Researcher: The target is a bacterial homeodomain phBC6A51-type domain-containing protein.

Target sequence: MLNPTILKRQQQQKELLLQQLKKTPIIQIACEKIQLSRATYYRWRKEDTEFQQAIDQALSEGTKLINDLAESQLLTAIRNNKMPAIIFWLKHHHQNYSNKVQISGELKTQNQELSPEQENLMKQALRLAGLPEN

Starting minibinder: SEEEERAAARNRYVAQIVTQLLLAVLFPREDERSTPDGLETTIGVIEDAISLLQFILENVKDLTPELISLIRSVIRLFRRQRERVRRRLAALQ

The predicted pose of the binder on its target:
Amino acid sequence: MLNPTILKRQQQQKELLLQQLKKTPIIQIACEKIQLSRATYYRWRKEDTEFQQAIDQALSEGTKLINDLAESQLLTAIRNNKMPAIIFWLKHHHQNYSNKVQISGELKTQNQELSPEQENLMKQALRLAGLPEN
Amino acid sequence: SEEEERAAARNRYVAQIVTQLLLAVLFPREDERSTPDGLETTIGVIEDAISLLQFILENVKDLTPELISLIRSVIRLFRRQRERVRRRLAALQ
Repeated sequence: MLNPTILKRQQQQKELLLQQLKKTPIIQIACEKIQLSRATYYRWRKEDTEFQQAIDQALSEGTKLINDLAESQLLTAIRNNKMPAIIFWLKHHHQNYSNKVQISGELKTQNQELSPEQENLMKQALRLAGLPEN
Repeated sequence: SEEEERAAARNRYVAQIVTQLLLAVLFPREDERSTPDGLETTIGVIEDAISLLQFILENVKDLTPELISLIRSVIRLFRRQRERVRRRLAALQ
């Protein structure tokens, strides 16, 4: 039987994992972000029925959200400026769209003149995004 | 209220996506402008940008009328750009 100090630390780690799954409903990634070994996760899952049920509920809720609306994952990826990851994620989670995306991390911007229409739409997008227009 | 603040944050984040898509489509790489493979890549990027914008219109709730109008205008711009690139590709073949 584990002493009370060890049990308290384990419970804190279990809560961190559940909170991380609200942001990233993928066990392997969530474990990596909180530096928890997968072996420890599976041992806890087997030994702690309440933990198992909480994890399964979080994963089920995340799966439903992925199929209907990926707003929270889009917001997280935008905040981290991970546009290629957004496109890659949507390709793997939305069966209703043609999956012709080639994701390129090699895209570069150059200073180029925009047409009046292109410039106007860019300025509108920047204003609505709360970013500098010039 | 908290609900209004969350909607404003959601709209701001969607506008950031629109901005990133405009940058990706309007500022292609130099080598993507001149070869058939580069032009096909550019078409793919534009098609994926249109698909993402359509997904947003269909699935993200409580977008303001201003943002919806912007997204629709950007989709029209991207469709015209796609046709320009398709014509350039056909001219090389």

Modeller: Every structure and outcome here is a model's prediction of the interface, not an experimental measurement.

Researcher: The first step makes T19→M, F27→Q, E32→M and F55→M in the binder. What happens?

Modeller: T19 meets the target's L126, F27 its L114 and F55 marginally its L74; E32 has no steady partner. The variant is a poorer predicted binder, with no reliable placement to explain why. The starting design remains the template.

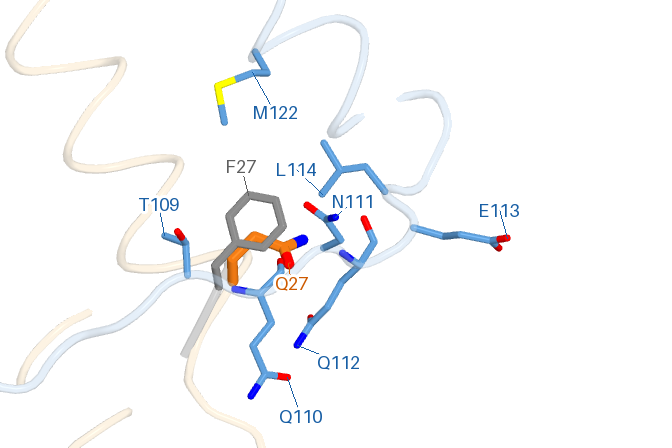
F27→Q overlaid on the earlier pose near target L114, with the old side chain gray, the new orange and target residues blue. Throughout, dashed lines are the polar contacts of just the one model drawn; the text counts only contacts that most of the models share.

Researcher: What about F55→M with R29→E, at a loop position lacking steady contacts?

Modeller: This pair gives a better predicted binder and becomes the template. The pose shifts: M55 rests against target T63, and E29 grazes target R38. Flexible methionine and the reversed charge could each help.

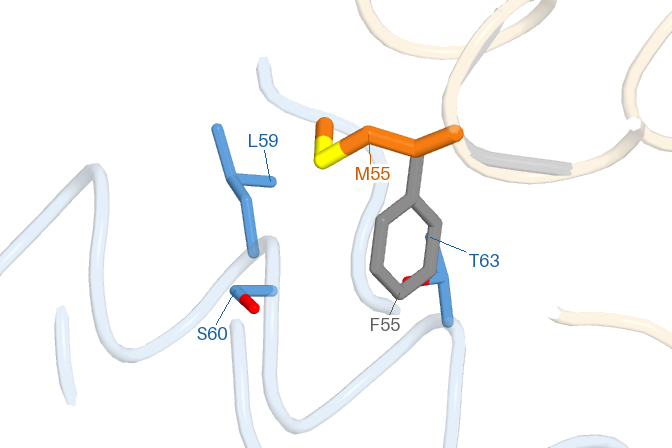
F55→M with target L59, S60 and T63, the old binder overlaid on the new pose.

Researcher: And L23→Y, R33→Y, M55→S and L67→G?

Modeller: The old residues meet the target's M122, Q112 (faintly), T63 and L128, respectively. The result is a comparable predicted binder, so the template stays. Y33 has no steady partner and the others touch only lightly, suggesting the original contacts are dispensable.

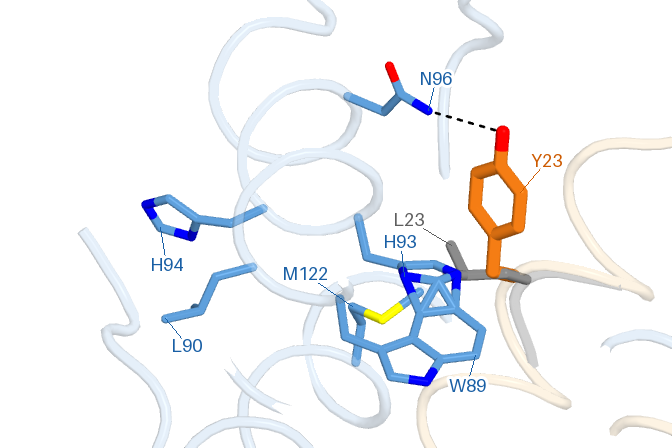
L23→Y with target W89 and M122.

Researcher: How do R12→Q and L67→Y fare?

Modeller: R12 skims target I78, L128 and A129, while L67 lies against L128. Together they make a poorer predicted binder. Q12 hydrogen-bonds to A129's backbone and Y67 still reaches L128, but binder L70 leaves target L121. Bulky tyrosine may displace helix 3.

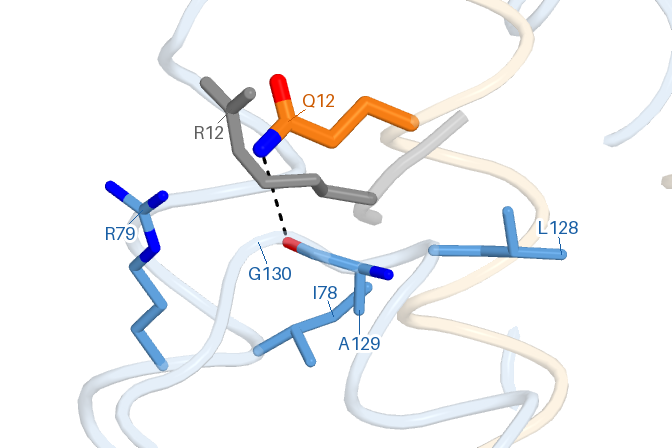
R12→Q with target I78, L128 and A129.

Researcher: What does Q16→D do alone?

Modeller: Q16, in helix 1, brushes target M83 and A129. Aspartate yields a poorer predicted binder. It only grazes A129, and binder A24 loses its backbone hydrogen bond to target R38. A short, charged side chain probably suits this greasy patch badly.

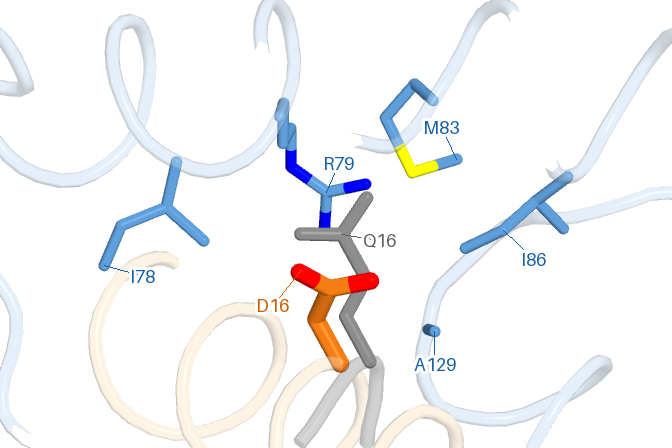
Q16→D with target I78, M83 and A129.

Researcher: Next, E29→L and T41→D?

Modeller: E29 is just within reach of target R38, and T41, in helix 2, sits against R38 and A39. This is a far poorer predicted binder. The pose moves, L29 grazes target N96, and D41 has no steady partner. Aspartate may disrupt close packing despite the nearby arginine, though either change could be responsible.

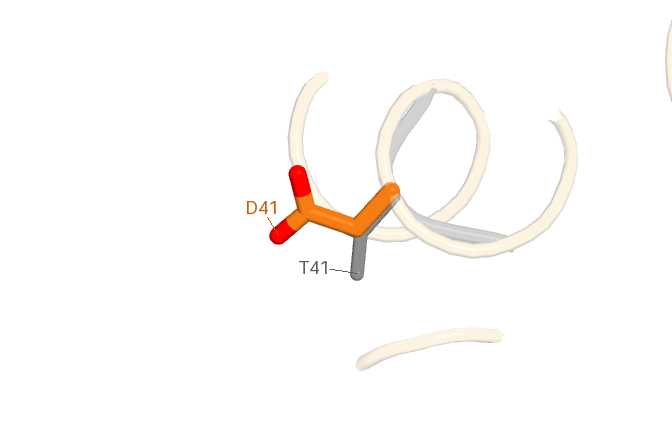
T41→D, the old binder overlaid on the new pose, with no target residue close enough to draw.

Researcher: What of R10→L with T19→M?

Modeller: R10 leans on target I66, and T19 on L126. A poorer predicted binder results. L10 hardly reaches I66, although M19 adds target A125. Both variants containing M19 lose ground, but neither isolates it.

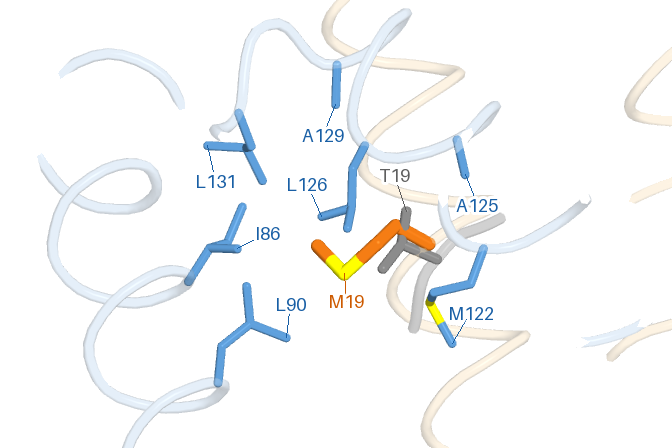
T19→M with target A125 and L126.

Researcher: And T41→I, at the position facing target R38 and A39?

Modeller: It makes a far better predicted binder, our new template. I41 nestles against target A39 and Y42, and binder M55 gains target L59 and S60. Isoleucine keeps threonine's branching but replaces the hydroxyl with hydrocarbon, which probably fits these nonpolar surfaces better.

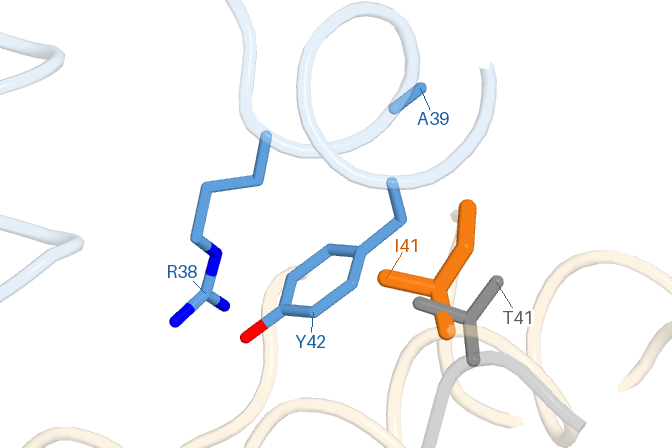
T41→I with target R38, A39 and Y42.

Researcher: How does A24→L compare?

Modeller: A24, in helix 1, lies against target Q28. With leucine, the design is a far poorer predicted binder. L24 still meets Q28, so the contacts don't explain it; there may be room only for a small residue.

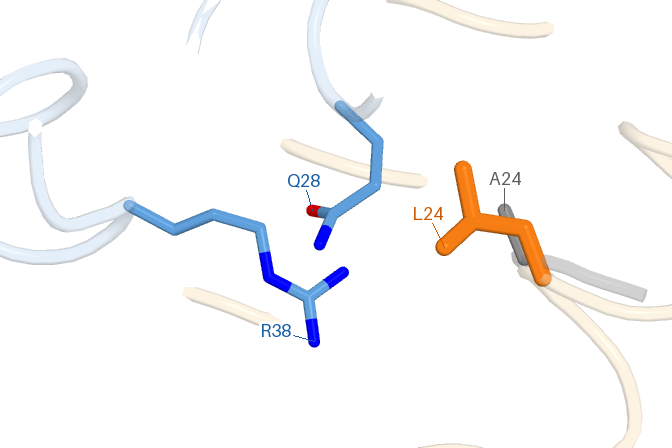
A24→L with target Q28 and R38.

Researcher: What about F27→Q and R80→N?

Modeller: F27 contacts target W89, H93, Q112 and L114, while R80, in helix 3, forms a salt bridge with target E117. The pair produces a far poorer predicted binder. Q27 retains only W89, and the shorter, neutral N80 loses the bridge. Either loss could matter.

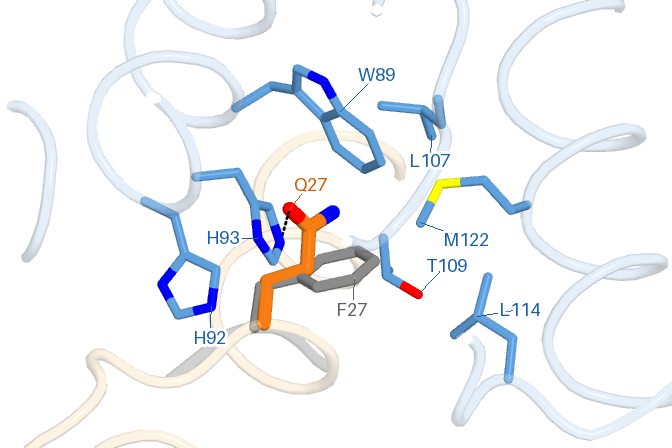
F27→Q with target W89, H93 and L114.

Researcher: And N59→Q?

Modeller: N59 hydrogen-bonds to target T63, touches K64, and makes a backbone hydrogen bond with N67. Glutamine gives an equivalent predicted binder, leaving the template in place. Q59 loses T63 but keeps the rest, so that side-chain bond seems optional.

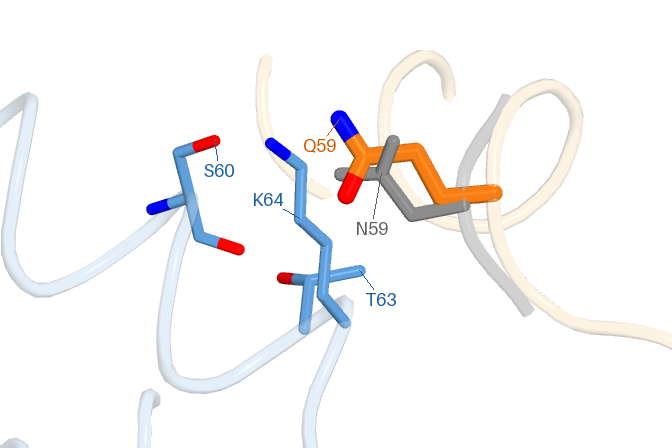
N59→Q with target T63 and K64.

Researcher: What happens with Q16→M and I41→A?

Modeller: Q16 now hydrogen-bonds to target I78's backbone and touches N81 and K82; I41 meets A39 and Y42. We get a far poorer predicted binder, in a shifted pose. M16 contacts target L131, and A41 has no steady partner. Alanine is plausibly too small, though M16 also gives up a hydrogen bond.

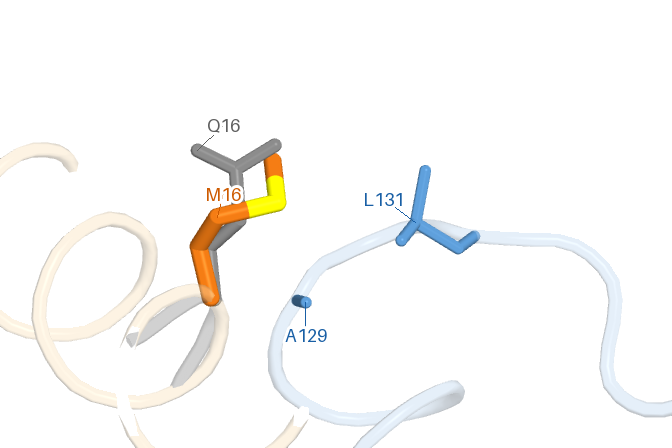
Q16→M with target A129 and L131, the old binder overlaid on the new pose.

Researcher: Then R6→H, Y13→I, V18→F and R80→K?

Modeller: R6 hydrogen-bonds to the backbone of target N67 and L69. Y13 covers target I66, L74, A77 and I78, V18 skims A125, and R80 pairs with E117. The combination is a far poorer predicted binder, with no dependable pose. Losing Y13's broad ring or crowding A125 might contribute.

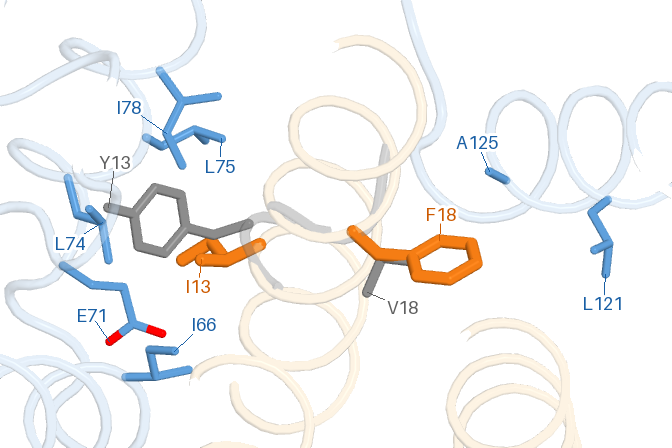
Y13→I and V18→F with target I66, L74, I78 and A125.

Researcher: How about T19→V, Q20→E, L23→Q and L52→S?

Modeller: T19 touches target I86 and L126; Q20 meets I26 and I29 and hydrogen-bonds to N81's backbone. L23 contacts target A85, I86, W89 and M122, and L52 meets P25. This set is a better predicted binder and takes over as the template. On the target, V19 lies against A125 and L126, E20 keeps I29 but nears the like-charged E32, Q23 grazes M122, and S52 meets I26. Compact, nonpolar valine may suit its patch, but no change is isolated.

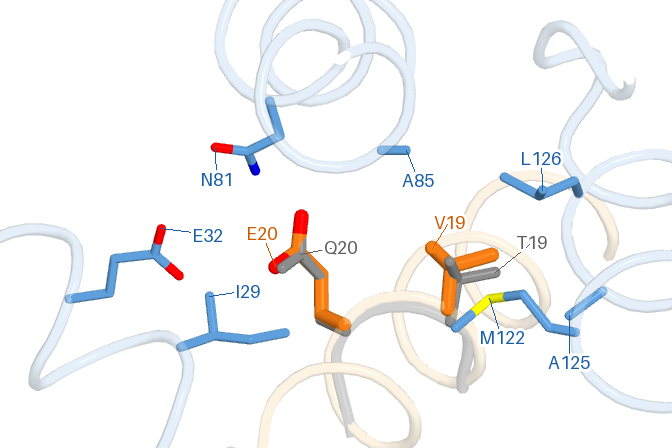
T19→V and Q20→E with target I29, E32, A125 and L126.

Researcher: And E20→P with K61→T?

Modeller: E20 sits by target I29 and E32; K61 touches target N67 and forms a backbone hydrogen bond with it. The variant is a similar predicted binder and isn't kept. P20 meets target I29 and I78, though proline usually strains helices. T61 preserves the backbone bond, which presumably needs no lysine.

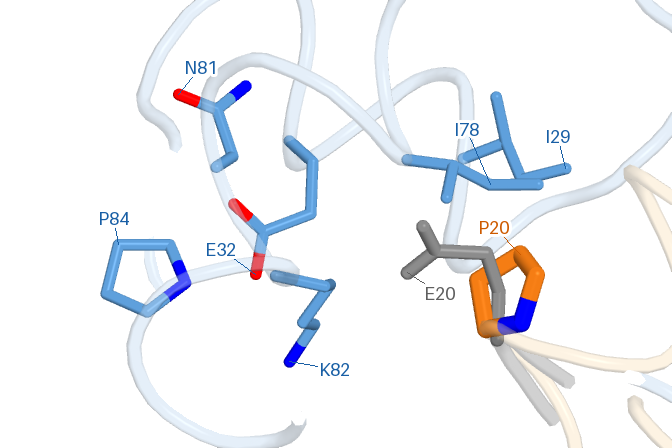
E20→P with target I29, E32 and I78.

Researcher: What do G44→T and N59→T do?

Modeller: G44 makes a backbone hydrogen bond with target Y42, and N59 contacts T63 and N67. They give a poorer predicted binder. T59 keeps its partners, but T44 trades the bond for packing against Y42, and binder R10 loses its salt bridge to target E71. Glycine may allow a closer approach.

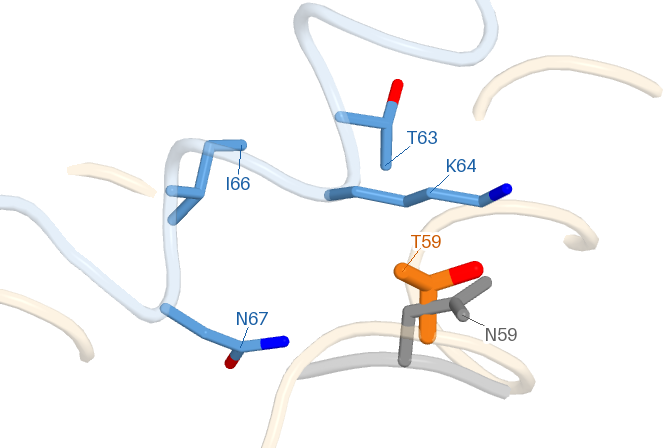
N59→T with target T63, K64 and N67.

Researcher: What about E20→Q and F27→A?

Modeller: E20 borders target I29 and E32, and F27 rests on Q112 and L114. This is about as good a predicted binder, so the template stands. Q20 keeps I29 without the charge repulsion, and A27 touches target W89. The ring seems dispensable here, casting more suspicion on R80→N in the earlier pair.

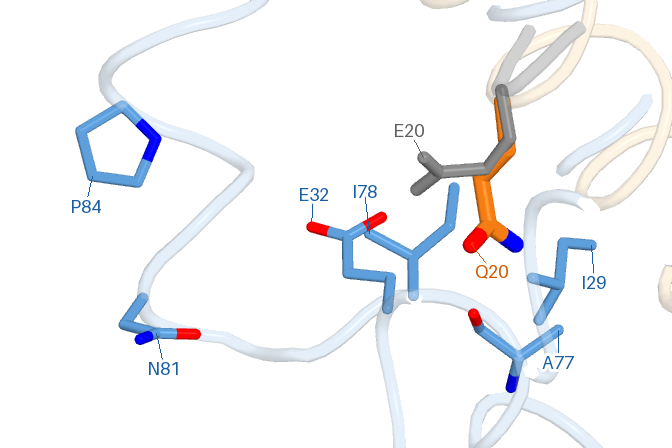
E20→Q with target I29 and E32.

Researcher: And R6→H by itself?

Modeller: R6 now lies against target E71. Histidine leaves an essentially unchanged predicted binder and isn't adopted. H6 has no steady partner, suggesting this contact is peripheral.

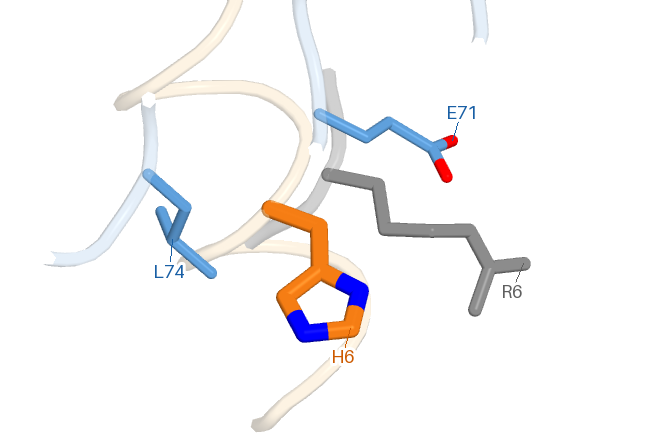
R6→H with target E71 and L74.

Researcher: Which design is best overall?

Modeller: The template carrying T19→V, Q20→E, L23→Q, R29→E, T41→I, L52→S and F55→M. It is a far better predicted binder than the start, with a confidently modelled interface.

Final sequence: SEEEERAAARNRYVAQIVVELLQAVLFPEEDERSTPDGLEITIGVIEDAISSLQMILENVKDLTPELISLIRSVIRLFRRQRERVRRRLAALQ

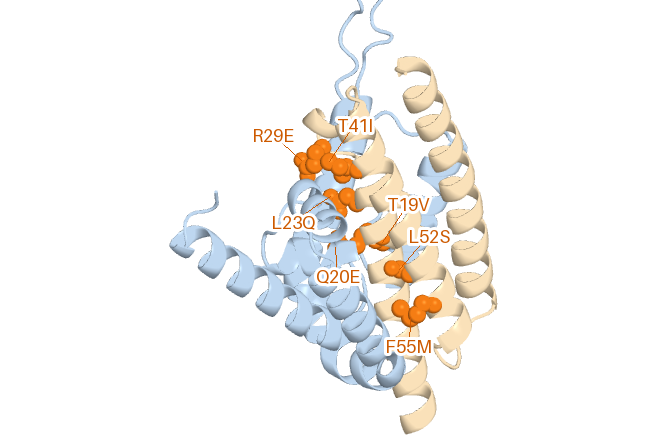
The final complex, target pale blue and binder pale orange, with side chains that differ from the start as orange spheres.

Researcher: What does this target want from a binder?

Modeller: The predictions most clearly favor a branched hydrophobic residue at binder position 41, by target R38, A39 and Y42; a small residue at 24, against target Q28; and glutamine over aspartate at 16, near target I78.

Changes made in groups give weaker support to valine at 19, glycine at 44, aromatic Y13 by target I66, and arginines at 10 and 80 opposite target E71 and E117. Binder L22, L26, L70 and L77 supply nonpolar contacts along the target's L114 to A125 stretch, though none is varied. Binder positions 6, 20 and 61 look tolerant.

The predictions argue against leucine at 24 and aspartate at 16 and, less certainly, against aspartate or alanine at 41, methionine at 19, tyrosine at 67 and removing the positive charge at 80.